The target is a ferredoxin-like protein, or possibly one domain of it. Its binding site lies on helices and combines nonpolar side chains with several acidic ones.

The target sequence: MTSSNTQAVQQMLQTHPRGNQVADPQALLECINACFECAEVCTSCADACLGEQGHLAHLVRCIRLNLDCADICDTTGRTLLRQTEPDMNVLRAQVQACLVACQACGDECERHAREMNMQHCAVCAESCRRCAQACQNLLNSLAA

The starting design, a 79-residue minibinder: QSDSDDKLYDAAFFKRKRNVEKELKDLQKNGNSPEDKKEIENYEILLVLFAAVYEQIKRLFRRRRRRRRSSSSSSSSSQ

Predicted starting complex, target first:
């Protein structure tokens, strides 16, 4: 499923009548895909955190960061799909916010994965790290 | 996702929420140590977060249903 969706997004970027004027095509594609994966993973992790009986009081910040990161990543992925008439200042600021959200959520999830052996937090932290790296790569491409 | 899958998820989700409500009520009755007050605040915040998690997970389920319908209709000529 993910590979089929990734291929369709790549083909839409490649066949766009205005072309890709935003950034390096590979950095853009990777960021879009990482954002949508991270949105789903963070949503699932917030839900999984609610199922951690006996630890819920310690997970409030983790749940909040997952909710914020999921919404920010979802919006970022949707905005990055648009190739027509981008405002580059808005786009750069949005990707930077996504980078920060992924870093904060990744740090929190990694702590709980390590300290409480929560596997869903480990999975989420990995997705957050991938998305943060994709955001940074895209930002570097924009500056070029 | 079918109506029965949604009902099963909702039953489990709101059971978890009711359990948290019971725990909060018990904490509110047991005392007022600084640690108890902090835990009460965390549970109060947690109850607020239940609504946000519910909304996000329901959006995810709707998006996944749309993707699966697209895949299952791949034999049709429409894309």
């Amino acid at each position: 499923m993910t590979s089929s969706n990734t291929q369709a997004v790549q083909q839409m970027l490649q066949t766009h009548p205005r072309g890709n004027q935003v950034a390096d095509p590979q950095a853009l594609l990777e960021c879009i895909n990482a954002c949508f994966e991270c949105a789903e993973v963070c949503t699932s992790c917030a839900d999984a955190c609610l199922g951690e009986q006996g630890h819920l009081a310690h997970l409030v910040r983790c749940i909040r960061l997952n909710l914020d990161c999921a919404d920010i990543c979802d919006t970022t992925g949707r905005t990055l799909l648009r190739q027509t008439e981008p405002d580059m200042n808005v786009l750069r600021a949005q990707v930077q916010a996504c980078l920060v959200a992924c870093q904060a959520c990744g740090d929190e999830c990694e702590r709980h994965a390590r300290e409480m052996n929560m596997q869903h937090c480990a999975v989420c932290a990995e997705s957050c790290r991938r998305c943060a790296q994709a955001c940074q790569n895209l930002l570097n491409s924009l500056a070029a | 996702q079918s109506d029965s899958d949604d009902k099963l998820y909702d039953a489990a989700f709101f059971k978890r929420k009711r359990n948290v409500e019971k725990e909060l009520k018990d904490l509110q009755k047991n005392g007022n140590s600084p640690e108890d007050k902090k835990e009460i605040e965390n549970y109060e915040i947690l109850l607020v977060l239940f609504a946000a998690v519910y909304e996000q997970i329901k959006r995810l389920f709707r998006r996944r249903r749309r993707r699966r319908r697209s895949s299952s209709s791949s034999s049709s000529s429409s894309q």

Every structure and outcome here is a computed view of the interface, and none comes from a laboratory measurement.

The binder's second helix supplies most of the contacts. It lays nonpolar residues against the target's Leu50, Leu56, Val60, Ile63 and Leu67, and pairs arginines with the target's Glu40, Asp71 and Asp74. Its first helix reaches the target's Asp47 and Leu50. This design begins as the current lead, and each candidate is made from, and compared with, whichever design leads at the time.

The candidate with L60I and R64E, scored against the target, shows a predicted loss in affinity. The binder's Ile60 touches the target's Glu40 and Thr43, as leucine did. Its Glu64, however, replaces a salt bridge to that same Glu40 with a nearby negative charge, so repulsion is the likelier cause.

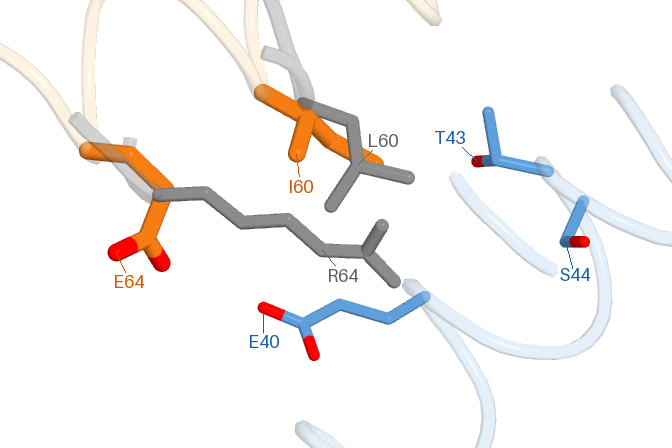
L60I and R64E near the target's Glu40, Thr43 and Ser44, with old side chains gray, new ones orange and target residues blue. Here and below, any dashes link polar atoms that lie close in one sampled model; the discussion ignores those that don't recur across predictions.

With A52S and V53I introduced, predicted affinity falls. In the current lead, Ala52 touches the target's Leu67, and Val53 nestles among the target's Ala46, Asp47, Leu50 and Leu67. The candidate cannot be placed reliably. A hydroxyl beside a leucine could be unwelcome, as could extra bulk in a snug space.

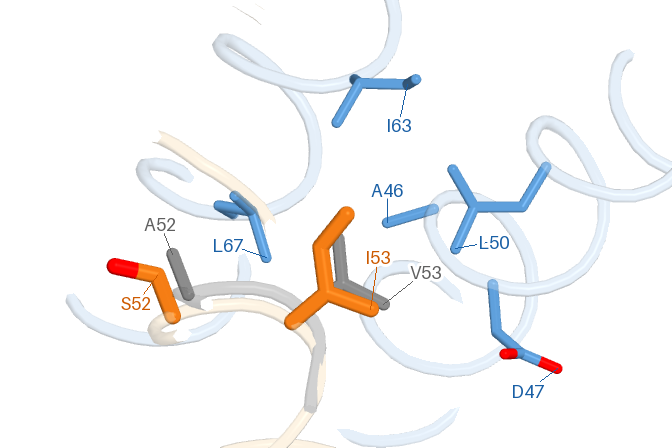
A52S and V53I with the target's Ala46, Asp47, Leu50, Ile63 and Leu67.

With R16L and A52R, modelled binding weakens sharply, and the binding geometry becomes uncertain. Leucine cannot reproduce the salt bridge and backbone hydrogen bond that the binder's Arg16 makes with the target's Asp47. Arginine, meanwhile, brings a long, charged chain to the small contact with the target's Leu67. Either could be responsible.

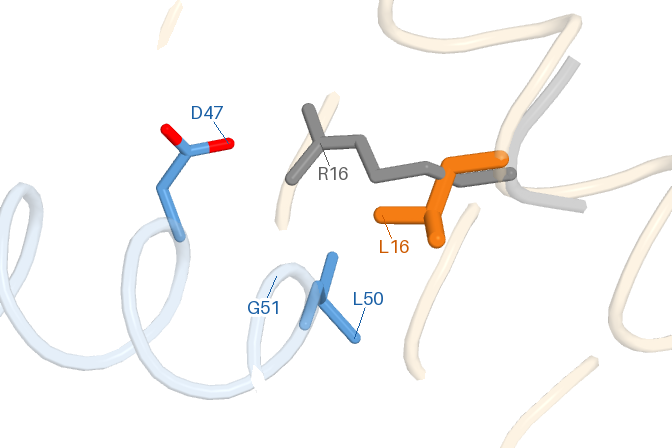
R16L beside the target's Asp47, Leu50 and Gly51.

Upon mutation to F13G and R67V, the complex is predicted to form far less readily, with no dependable arrangement. The binder gives up a ring that rested on the target's Leu50 and a salt bridge to the target's Glu40. Glycine may also loosen the binder's first helix.

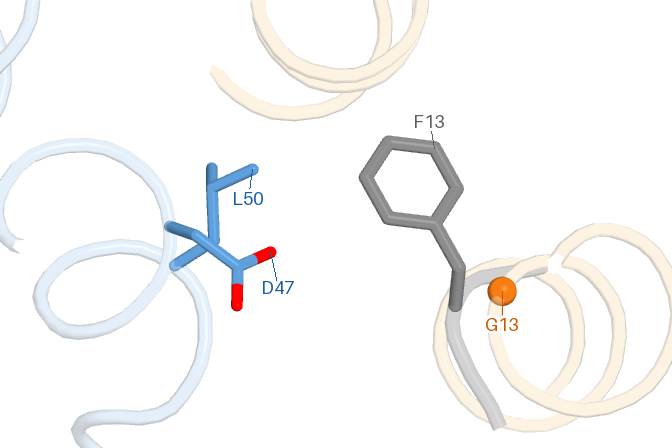
F13G near the target's Asp47 and Leu50.

I'd call N42A with I45D a predicted winner for binding, and this candidate becomes the current lead. The binder's Ala42 still touches the target's Ala57, though asparagine's hydrogen bond to that backbone is gone. Its Asp45 lies against the target's Val60, as isoleucine did. Alanine generally favors a helix, but the contacts themselves do not explain the gain.

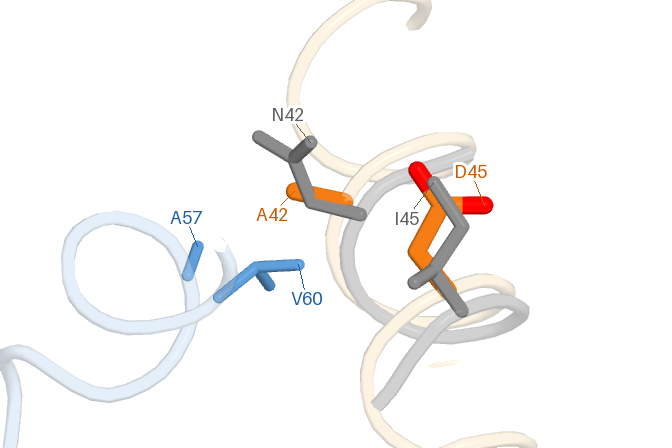
N42A and I45D with the target's Ala57 and Val60.

The sequence containing L49K and F50A is expected to bind much more loosely, and its position on the target is unresolved. The binder's Leu49 covered the target's Val60, Ile63 and Arg64, while its Phe50 met the target's Leu50. Adding a positive charge and removing a ring probably spoils this largely nonpolar patch.

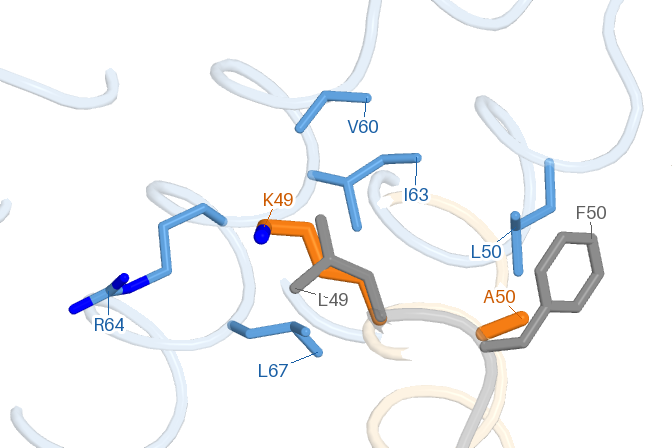
L49K and F50A among the target's Leu50, Val60, Ile63, Arg64 and Leu67.

The candidate with F50L and R67I shows a loss in computed affinity. The binder's new leucine still reaches the target's Leu50, but its Ile67 finds no lasting partner where arginine paired with the target's Glu40. The binder's Asp45 and Leu46 also leave the target's Val60. Although new contacts appear elsewhere, these losses may outweigh them.

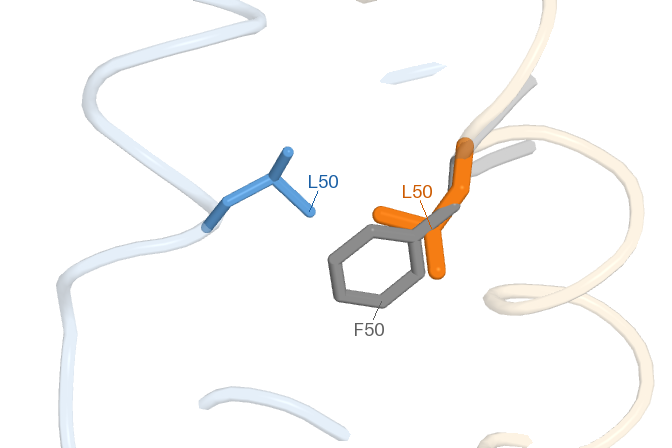
F50L beside the target's Leu50.

With V53R and R59Q introduced, predicted affinity drops steeply, and no trustworthy placement emerges. The binder's Val53 sits closely surrounded by target residues, where an arginine would probably struggle to fit. Glutamine also lacks the charge with which the binder's Arg59 paired with the target's Asp71.

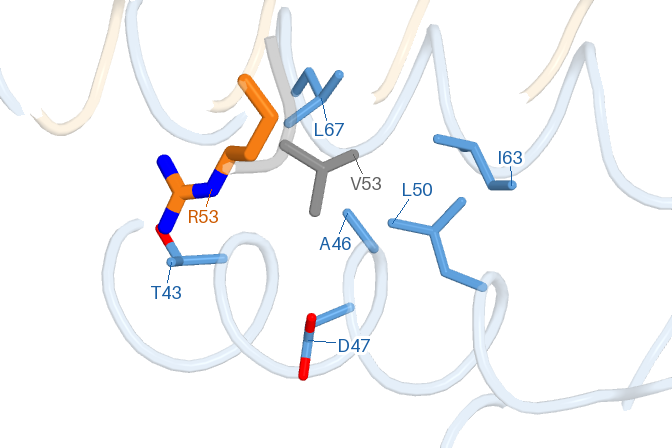
V53R among the target's Thr43, Ala46, Asp47, Leu50, Ile63 and Leu67.

With F13I and L46Q, modelled binding is much weaker, and the docking is uncertain. In the current lead, both residues touch the target's Leu50, and Leu46 extends to the target's Leu56 and Val60. A polar amide plausibly suits that greasy surface poorly, though losing the ring may also matter.

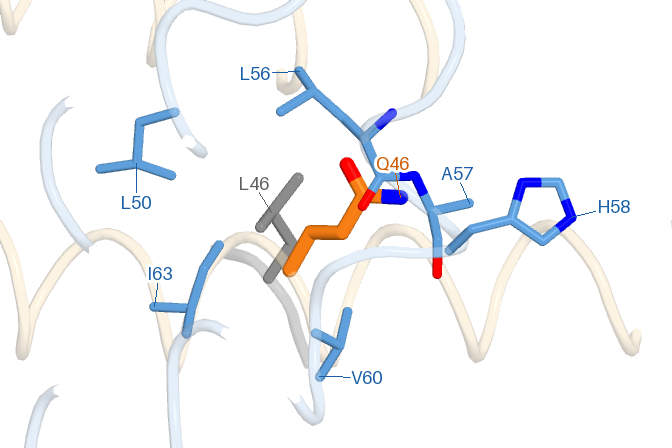
L46Q, laid onto the earlier design's pose, near the target's Leu50, Leu56, Val60 and Ile63.

Upon mutation to Y43P and I57Y, the complex is expected to form far less readily, and its structure is in doubt. The binder's Tyr43 only grazed the target's Ala57, but proline can disrupt a helix regardless of contacts. Tyrosine may also be too broad for the place where the binder's Ile57 met the target's Thr43 and Asp47.

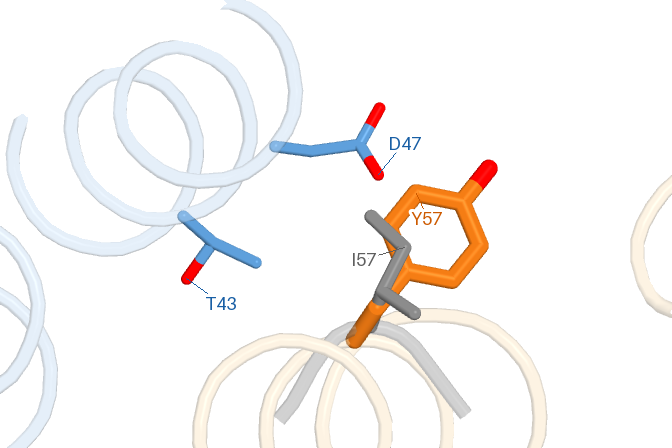
I57Y next to the target's Thr43 and Asp47.

I'd call F50M with I57M a winner in predicted binding, and it takes over as the current lead. The binder's Met50 keeps the target's Leu50 as its partner, and its Met57 keeps the target's Thr43 and Asp47. The binder's Leu49 now also reaches the target's Leu67, while a few neighboring contacts lapse. Flexible, unbranched methionines may settle more easily here, although neither is tested alone.

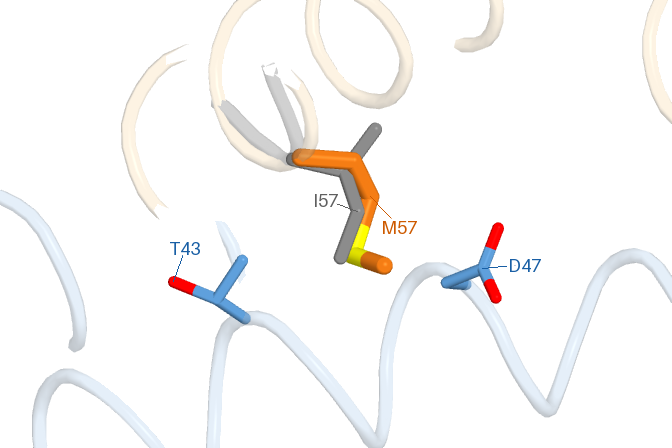
I57M next to the target's Thr43 and Asp47.

The sequence containing A42M and L49Y is predicted to bind far more loosely. The binder's Met42 adds a contact with the target's His58, and its Tyr49 hydrogen-bonds to the target's Arg64. Yet position 49 loses the target's Ile63 and Leu67, and the binder's Ala52 and Gln56 also lose interactions with that leucine. A new hydrogen bond apparently cannot make up for disturbed packing.

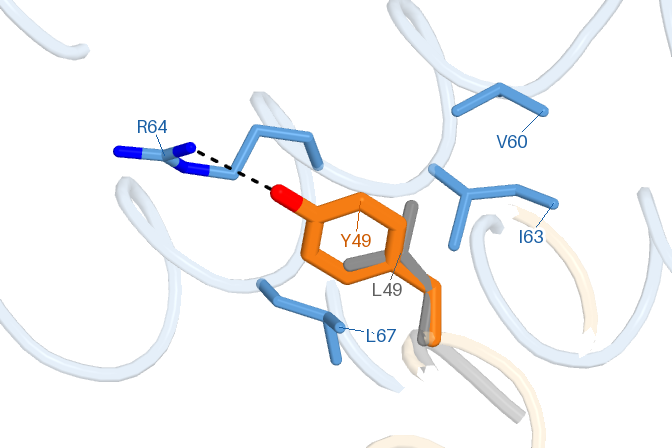
L49Y with the target's Val60, Ile63, Arg64 and Leu67.

The candidate with R16E and L60F shows a large predicted loss in affinity. In the current lead, Arg16 lies along the target's Leu50 and Gly51, hydrogen-bonding to the leucine's backbone. Glutamate cannot donate that bond and touches the target's Leu56 instead. The binder's Phe60 fails to hold the target's Glu40 and Thr43, and several contacts with the target's Leu67 disappear, suggesting a wider shift.

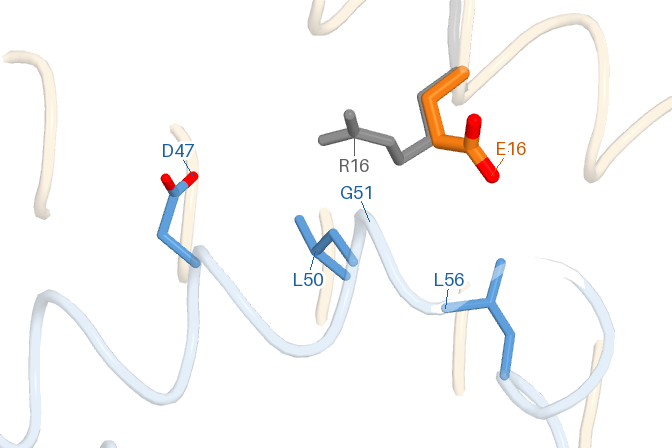
R16E near the target's Asp47, Leu50, Gly51 and Leu56.

With Y9E and Q56N introduced, computed affinity falls a long way. The binder's Tyr9 hydrogen-bonded to the target's Asp47, whereas glutamate shares that residue's charge and makes no stable contact. The binder's Gln56 linked the target's Thr43, Asp71 and Leu67 backbone. Asparagine keeps only Asp71, presumably because it is too short to span them.

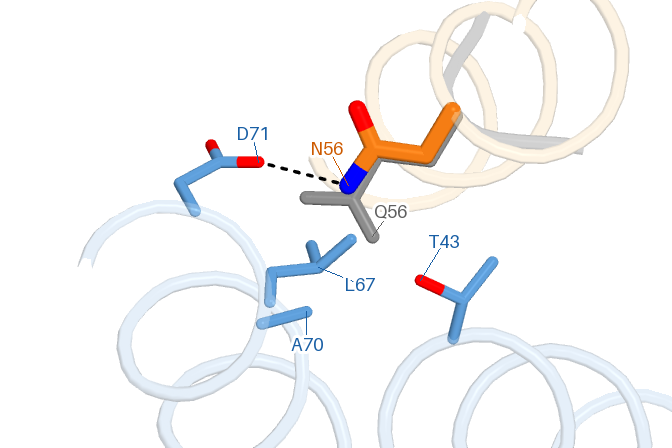
Q56N with the target's Thr43, Leu67, Ala70 and Asp71.

With A52V, predicted binding holds about steady, so the current lead stays. Valine touches the target's Leu67 as alanine did, while the binder's Phe13 and Leu60 slip from the target's Leu50 and Thr43, respectively. There seems to be room for a slightly larger nonpolar group, but no reward.

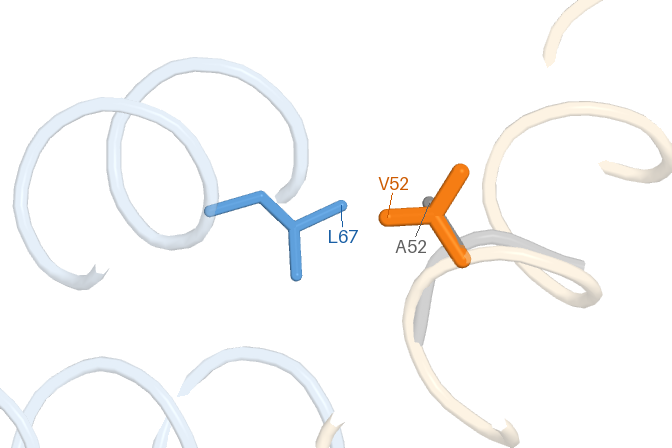
A52V beside the target's Leu67.

Upon mutation to R59N and R63K, the complex is predicted to form about as readily, and the current lead is kept. The binder's Lys63 preserves the salt bridge to the target's Asp74, while its Asn59 abandons the one to the target's Asp71. That bridge therefore looks dispensable, which hints that V53R was the costlier partner of R59Q.

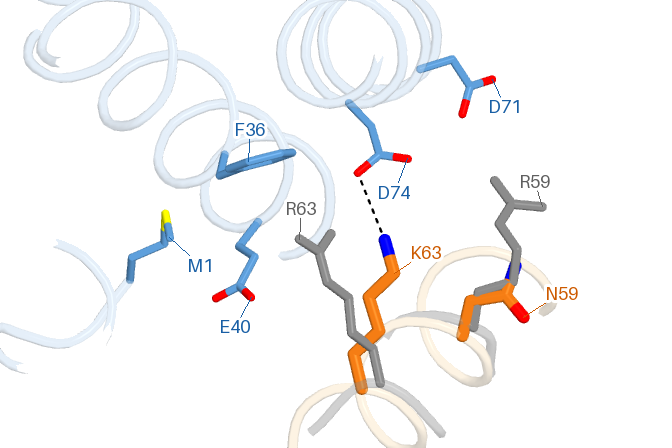
R59N and R63K with target residues including Glu40, Asp71 and Asp74.

I'd call L46I a predicted winner for binding, making it the current lead. Isoleucine meets the target's Leu56 and Val60, just as leucine did. The binder's Asp45 regains the target's Val60, while its Phe13 leaves the target's Leu50. This gain belongs to one mutation, and may reflect a better fit from branching closer to the backbone.

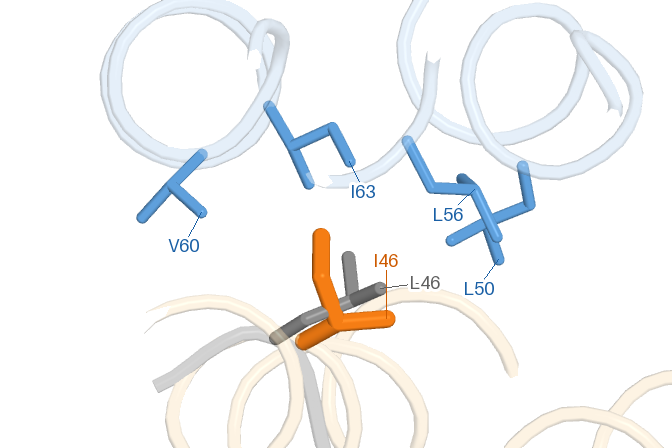
L46I among the target's Leu50, Leu56, Val60 and Ile63.

The sequence containing A42L and L49I is expected to bind much more loosely. The binder's Leu42 still touches the target's Ala57, but its Ile49 loses the target's Val60, as does its Asp45. Its Tyr43 also pulls away from the target's Ala57. Extra bulk at position 42 or altered branching at 49 could unseat this stretch of helix.

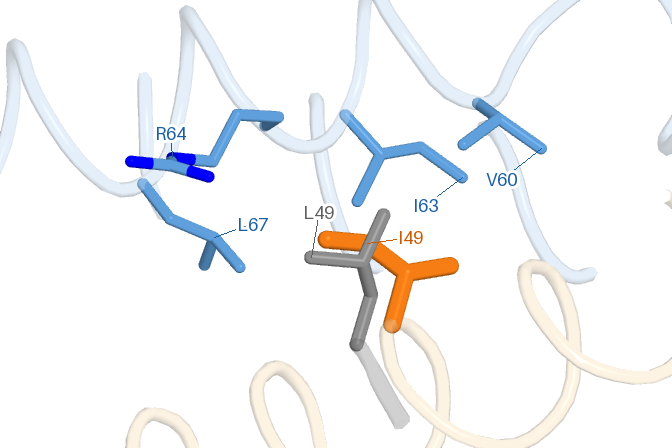
L49I with the target's Val60, Ile63, Arg64 and Leu67.

The best design overall carries N42A, I45D, L46I, F50M and I57M. Its modelled interface is confident, and its predicted binding is far better than that of the start.

The final sequence: QSDSDDKLYDAAFFKRKRNVEKELKDLQKNGNSPEDKKEIEAYEDILVLMAAVYEQMKRLFRRRRRRRRSSSSSSSSSQ

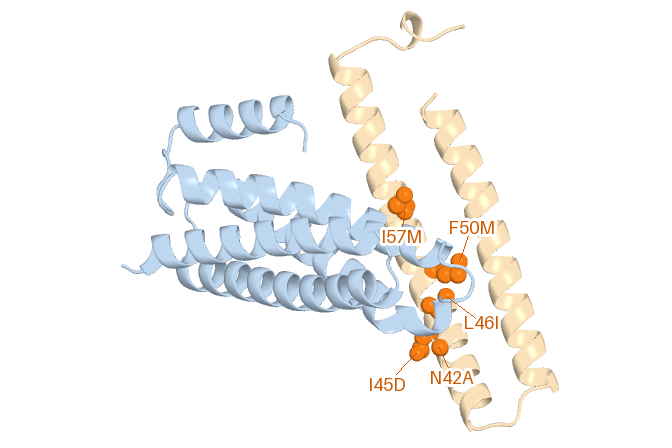
The whole final complex, with the target pale blue, the binder pale orange and side chains that differ from the start as orange spheres.

For this target, the predictions favor a helix with well-fitted nonpolar side chains. On the binder, that means Ile46 against the target's Leu56 and Val60, Leu49 across its Val60, Ile63 and Leu67, and compact Val53 between its Leu50 and Leu67. Methionines suit binder positions 50 and 57, alanine or valine suits 52, and Ala42 does well together with Asp45.

Around that core, the favored binders keep Tyr9 for the target's Asp47, Arg16 for its Leu50 backbone, and Gln56 to link its Thr43 and Asp71. Positive residues at binder positions 63, 64 and 67 complement the target's Asp74 and Glu40, while the charge at 59 appears optional.

The predictions disfavor acids facing the target's Glu40 or Asp47, charged or polar groups at binder positions 46, 49, 52 and 53, added aromatic bulk at 49, 57 and 60, and proline or glycine within the contacting helices. These warnings come from paired mutations, so the share owed to any one position remains an inference.